The target is a bacterial monofunctional chorismate mutase.

Target sequence: MTHFVAIFFSSLFMCSNVFAGSVSSVSLGSLSSALNERMQVMKAVAGYKALHHLPIEDLPREQVVLDHMLQNAQQAGLEPHSVEPFVHALMNASKTIQYRYRADWLSSPDSAVPVRDLTETRQQIQQLDTQLLTAISQRLMTGAFSQEDKEFLMSHLTAPHLSESDKNSLFASLSRIQRQH

Starting minibinder: MQELYELMRELFLQLVELLENATSPEERQEIEEVIAFLEDIRFNYGDDPEIMEKFLEIAQQKVENLQKRQRRRQ

Computed backbone of the complex, before any changes:
């Protein structure tokens, strides 16, 4: 009688560990996917600005984006002040990627600058910002970002023109994010 | 003409590095103004190598001055 009960408890314990690991891996994968896609969308943003002779840096617009991302972070259960350095790192990387695309187009006489609707592009960015903040919040439910998480993100952030310096700044600021009480 | 395009690419990438190291909104705005100047050269005068070369000399001096300013802070 007692040995059968012990065997059954061991089996249940093993199943629980598998499910917990799968949830943590899914949120980290979702985070890297959302970051990559957001950085890839910066090609379309850069193209629009080049065609319309707009500067890449727009500090009033960047302030609006910052305010919206901090509000969304709070709604996702993150402490907003801890997120602010990450939003700055994200916007800086985004601007640098846009400049690198424009450098490519500047130096080539036959460059095809992408033409894409800015409203559609901005809607996509808003959805990606919600996805990445949700993924951060979910990942932090199982503890702080680890060195293993850093290695995963550094190897899975493959968007064109995203440098190692950009990735390091993103991870450094990401590691400072906290969940709200 | 190809040499002028390569110089323009080089100056643009140097300006991007200056942005990565910039520490104030005023410095960022100065760098952005030189970027805008390069783009105006390329898109408004790209078929005139004499005008491009003259303006690129001005742009090159502006980039050098910004680089020297950043080095002095180190």

All structures and binding effects here are computed, and only experiments could confirm them.

The first mutant carries R28E, and it is predicted to bind about as tightly as the starting design. In the binder's second helix, R28 forms a salt bridge with target E57 but lies near the positive K95. Glutamate would reverse both relationships, but the mutant's pose is too uncertain to interpret. The starting design remains the current lead.

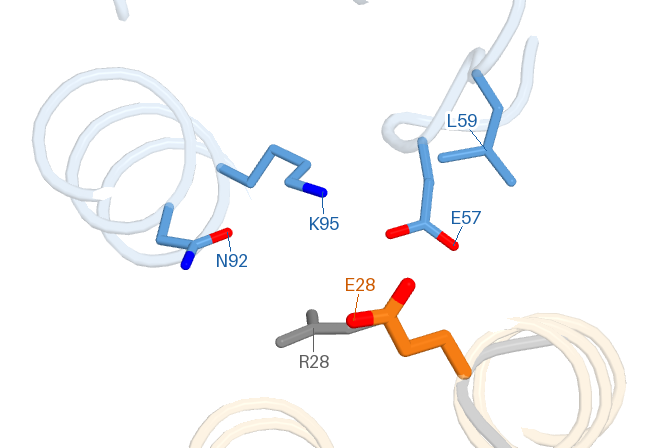
R28E, laid onto the starting pose near target E57 and K95, with the old side chain gray, the new one orange and target residues blue. Each close-up shows one of several predicted models, with close polar atoms joined by dashes; some don't hold up in repeat predictions, and the text doesn't count them.

Given E32Q, predicted binding rises. In the second helix, E32 hydrogen-bonds to target Y99 and the backbone of E57, but brings its negative charge close to that of E57. Neutral Q32 still hydrogen-bonds to E57, though no longer to Y99, so relief of repulsion is the likely benefit. This mutant becomes the current lead.

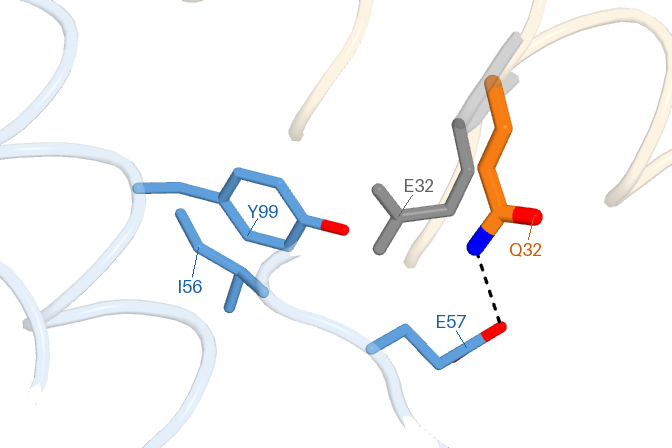
E32Q beside target I56, E57 and Y99.

When Y5F, R9K and E20V are introduced in the first helix, the modelled complex is tighter. F5 rests against target S107 and P109 as tyrosine did. K9 preserves the salt bridge to D104 and adds contact with A103, while V20, like the glutamate, only grazes T96. No single change can be credited, and all three are carried forward.

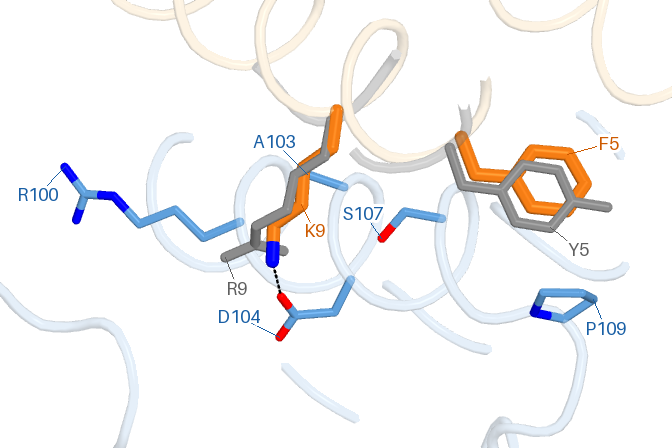
R9K and Y5F near target A103, D104, S107 and P109.

The next change is F5L, and the resulting binder is predicted to be tighter than the current lead. Leucine meets the same target residues, S107 and P109, so the contacts do not explain the gain. An aromatic ring appears unnecessary at this end of the first helix. L5 is kept.

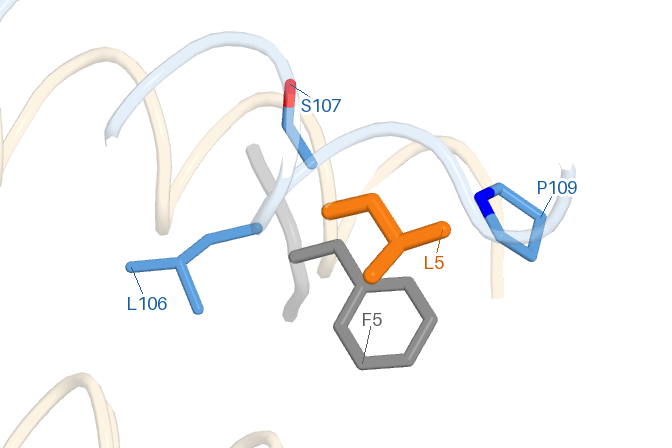
F5L beside target L106, S107 and P109.

With M8Q, Q32L and F43L together, predicted binding drops sharply. Polar Q8 gives up most of methionine's contact with target L106. L32 touches E57 but cannot hydrogen-bond to it, and L43 hardly reaches H53, against which the phenylalanine lay. Any of these losses could contribute, and the current lead stays.

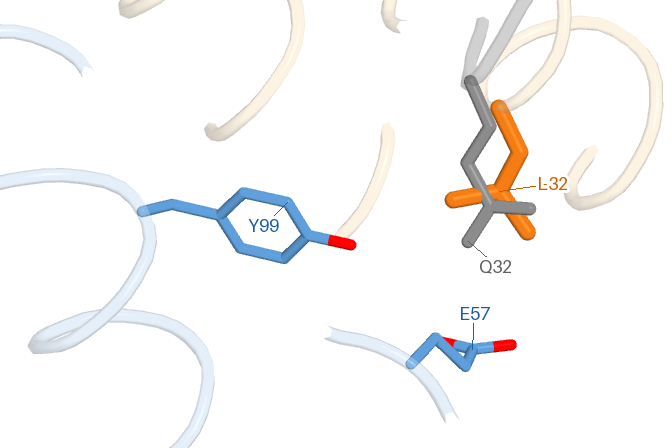
Q32L beside target E57 and Y99.

When V16I is introduced, the modelled complex is much weaker. V16 sits in the first helix against target Y99. Isoleucine keeps that contact and reaches R100, but binder L13 loses its contact with A103. The extra methyl group may disturb how the helix seats against the target. Valine stays.

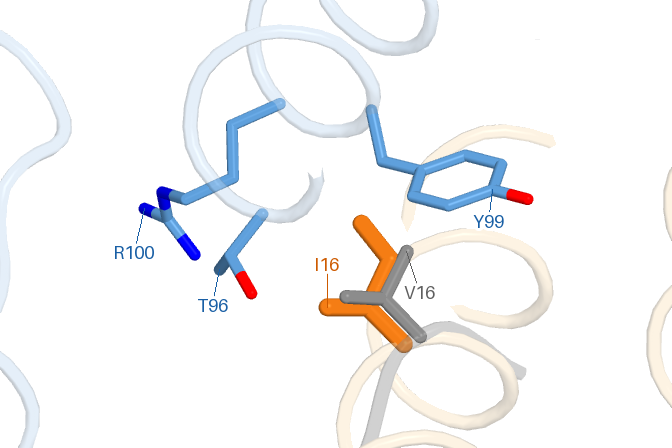
V16I among target T96, Y99 and R100.

F12Q and E39R are evaluated together, giving a binder predicted to be far looser than the current lead. The binder's F12 spans target Y99, R102, A103 and L106. Glutamine retains A103 and L106 and hydrogen-bonds to the Y99 backbone. In the second helix, E39R turns a salt bridge with target R102 into a pairing of like charges. That repulsion is a plausible cause, though it is not isolated. Neither change is kept.

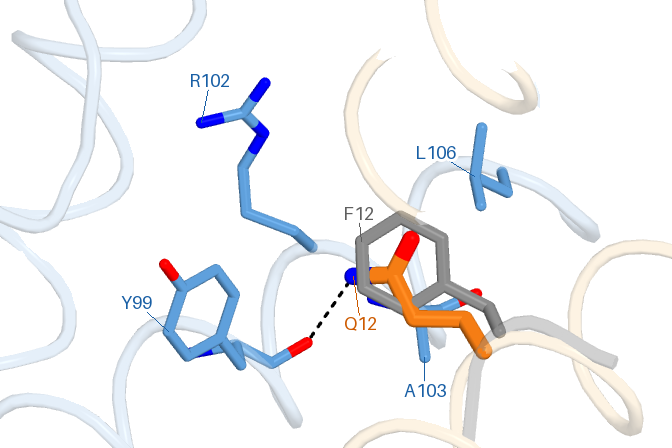
F12Q among target Y99, R102, A103 and L106.

Given R28I and I35L, predicted binding stays about level. I28 makes no lasting contact, shedding both the salt bridge to target E57 and the unfavorable approach to K95, effects that may offset each other. L35 lies against Y99 as isoleucine did, and binder L13 gains contact with R100. The current lead is unchanged.

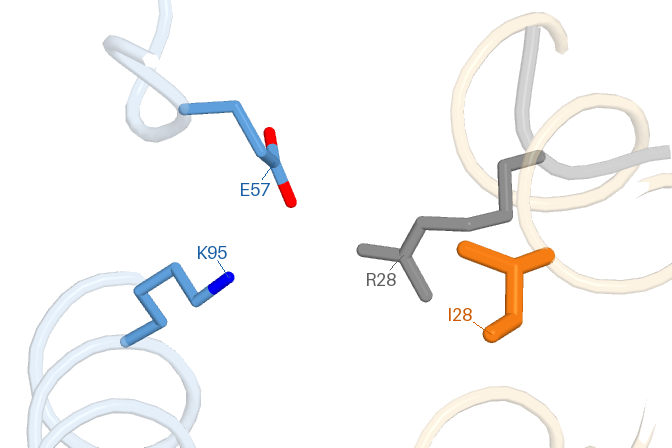
R28I near target E57 and K95.

When L19N and R42K are introduced, the modelled complex is much weaker. L19, in the first helix, rests against target Y99, whereas the polar asparagine only brushes Y99 and E57. In the second helix, K42 keeps arginine's contacts with L106 and adds a hydrogen bond to the W105 backbone. Binder R28 also moves away from E57 and K95. Lost hydrophobic cover on Y99 may be the main cost. Both changes are dropped.

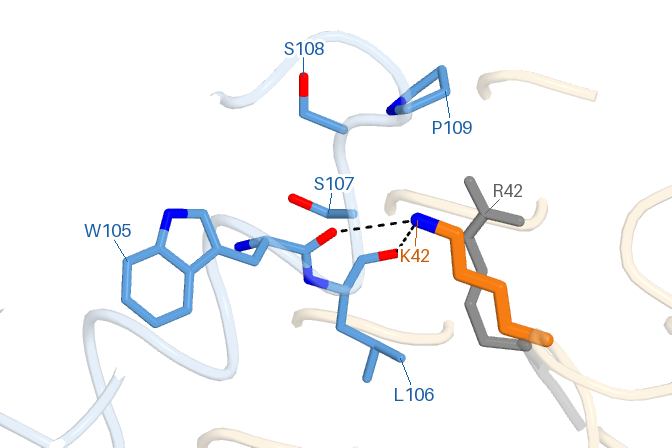
R42K beside target W105, L106 and S107.

The next mutant combines L13H, L19I and F43Y, and it is predicted to bind far more loosely than the current lead. H13 retains little of leucine's contact with target A103, while I19 still meets Y99 and Y43 still meets H53. A polar ring may suit the small, nonpolar A103 poorly, though the altered shapes at 19 and 43 could also matter. The mutant is set aside.

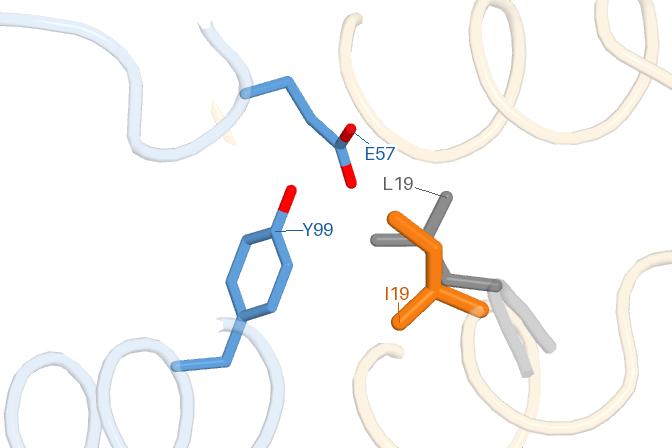
L19I near target E57 and Y99.

Given E6N and F12A, predicted binding rises sharply. N6 just reaches target S107, where glutamate had no stable contact. A12 touches only A103, giving up the ring's contacts with Y99, R102 and L106. Elsewhere, binder Q2 gains a hydrogen bond to the S107 backbone, K9 settles against D104, and Q32 hydrogen-bonds to Y99. Removing the ring may let both helices seat better, and losing a negative charge at 6 may also help. This mutant becomes the current lead.

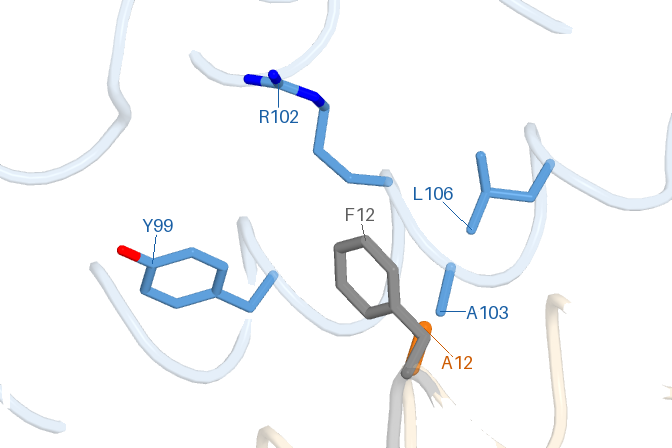
F12A among target Y99, R102, A103 and L106.

When L5T, K9V and R42V are introduced, the modelled complex is much weaker, and its pose is unreliable. In the current lead, L5 touches target S107, K9 pairs with D104, and R42 hydrogen-bonds to the L106 backbone. The replacements are shorter, and valine's side chain can form neither polar bond. All three are also beta-branched, which tends to disfavor helices. None is kept.

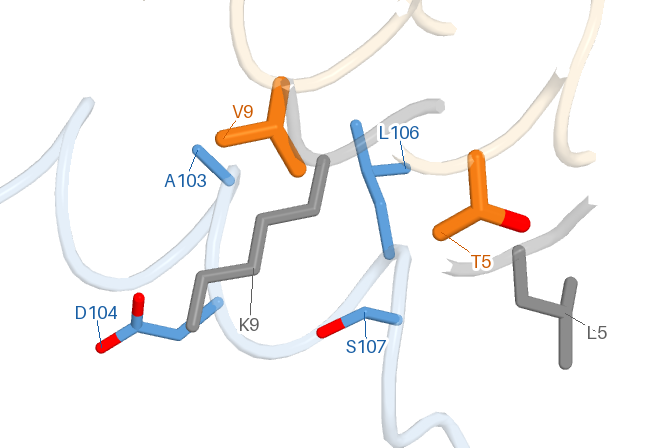
K9V and L5T near target D104, L106 and S107.

The change evaluated next is V16P, and the binder is predicted to be far looser than the current lead. Proline still contacts target Y99 and R100, but the neighboring binder residue E17 loses its salt bridge to R100. Proline lacks the backbone NH that a helix needs, so local distortion is a likely cause. V16 is retained.

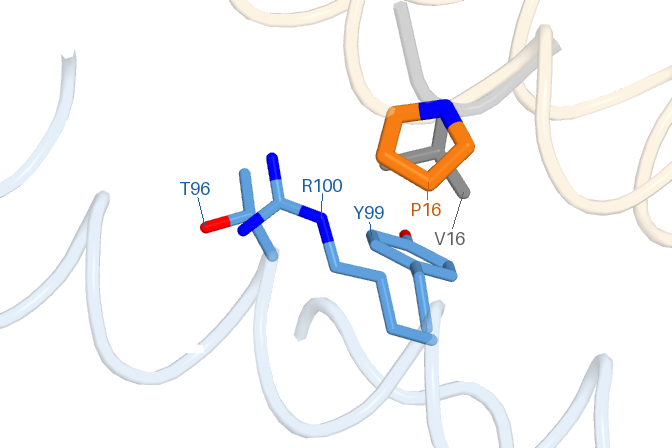
V16P among target T96, Y99 and R100.

With I35M, R42A and F43H in the second helix, predicted binding drops. M35 maintains contact with target Y99. A42 loses the hydrogen bond to the L106 backbone and most of its contact with that residue, and H43 no longer holds against H53. Binder Q2 also loses its bond to S107. The losses at 42 and 43 seem the likelier causes, and the current lead stays.

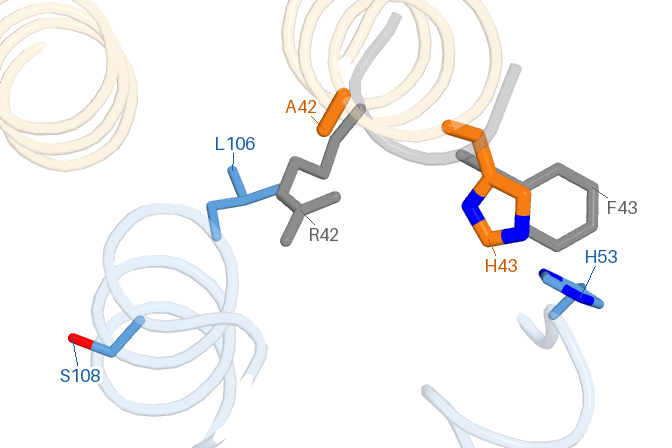
R42A and F43H near target H53, L106 and S108.

When Q32T is introduced, the modelled complex is about as tight as before. Threonine touches target E57 without glutamine's hydrogen bonds to E57 and Y99, and binder M8 loses contact with L106. Those bonds therefore seem dispensable when the side chain is small and neutral. Q32 remains in the current lead.

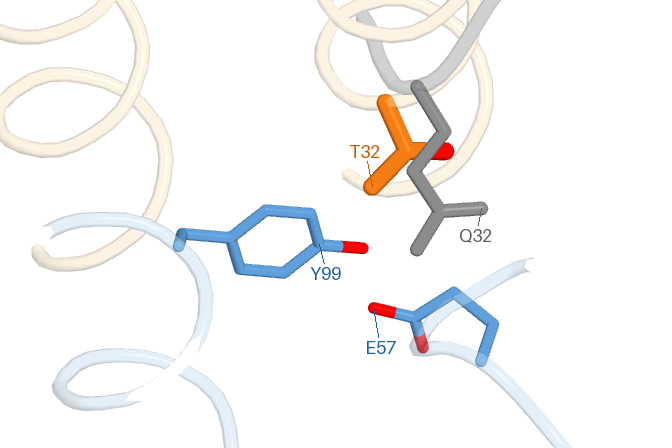
Q32T beside target E57 and Y99.

The next mutant carries Q32Y, and it is predicted to bind far more loosely than the current lead. Tyrosine hydrogen-bonds to target E57 and lies against both E57 and Y99, but lacks glutamine's bond to Y99. Threonine lacks that bond too, at no clear cost, so the ring's bulk is the more plausible problem. The change is dropped.

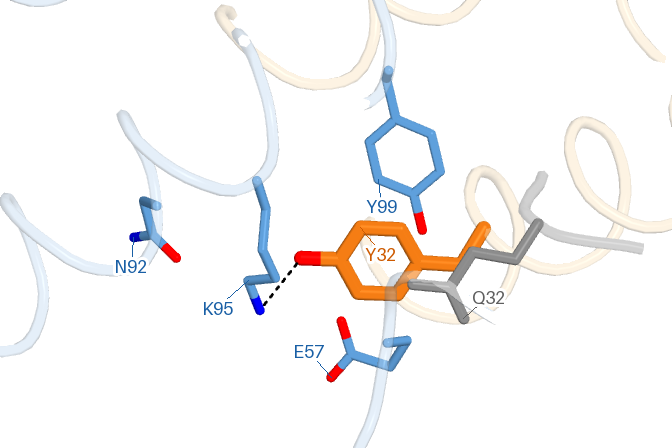
Q32Y among target E57, N92, K95 and Y99.

Given R28Y and F43L, predicted binding drops. Y28 rests against target E57 in place of the salt bridge, L43 still contacts H53, and binder R42 gains contact with P109. Earlier mutants tolerate the loss of R28, which points to tyrosine's bulk or the missing ring at 43, but the contacts do not settle it. The current lead stays.

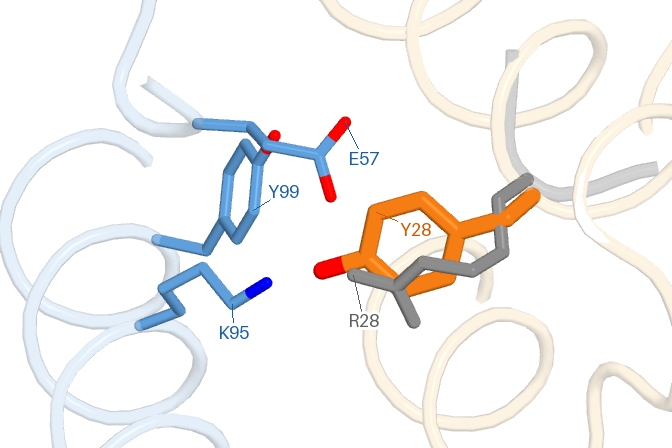
R28Y near target E57, K95 and Y99.

When A12F and E17D are introduced, the modelled complex is weaker. F12 again spans target Y99, R102, A103 and L106, and binder E39 gains contact with L106. However, K9 no longer lies as snugly against D104 and Q32 loses its bond to Y99, reversing gains that accompanied alanine. The shorter D17 also loses the salt bridge to R100, so the cost cannot be assigned to the ring alone. Neither change is kept.

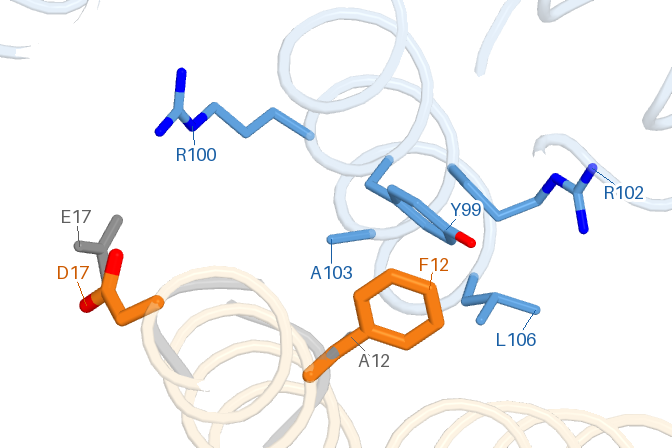
A12F and E17D near target Y99, R100, A103 and L106.

The best design overall is the lead established by E6N and F12A. It differs from the start by Y5L, E6N, R9K, F12A, E20V and E32Q, and is predicted to bind far more tightly, with a confidently modelled interface.

Final sequence: MQELLNLMKELALQLVELLVNATSPEERQEIQEVIAFLEDIRFNYGDDPEIMEKFLEIAQQKVENLQKRQRRRQ

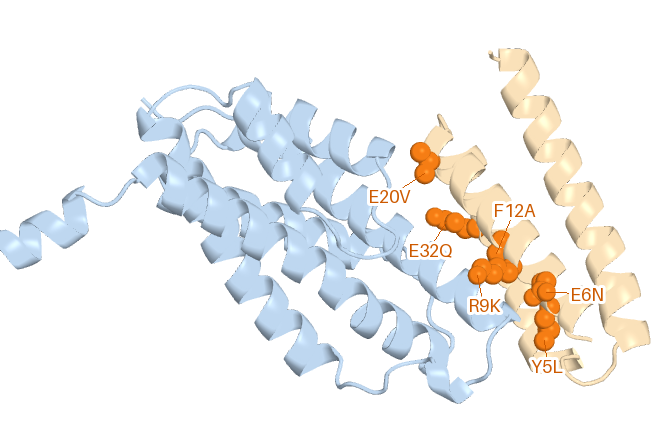
The final complex, with the target pale blue, the binder pale orange and side chains that differ from the start as orange spheres.

The predictions favor a binder that lays two helices along the target's helical stretch from Y99 to S107, with closely fitted nonpolar side chains at the center. Binder V16, L19 and I35 cover target Y99, A12 and L13 meet A103, and M8 meets L106. Single changes support valine over isoleucine or proline at 16, and leucine over phenylalanine at 5, beside S107. Alanine is favored at 12, although that evidence comes from paired changes.

Around this center, the favored design matches the target's charges: binder K9 with target D104, E17 with R100, and E39 with R102. Binder Q2 and R42 hydrogen-bond to the target backbone at S107 and L106, and F43 lies against H53. None of these is tested alone. Near target E57, position 32 does best with a neutral, polar side chain of modest size, glutamine or threonine, while the salt bridge from R28 appears optional.

The predictions argue against a negative charge or a large ring at 32 and against extra bulk or proline at 16. Less directly, they disfavor a positive charge facing R102, polar replacements at 8, 13 and 19, and short side chains at 9 and 42. On this surface, a side chain that touches more of the target does not necessarily give tighter predicted binding.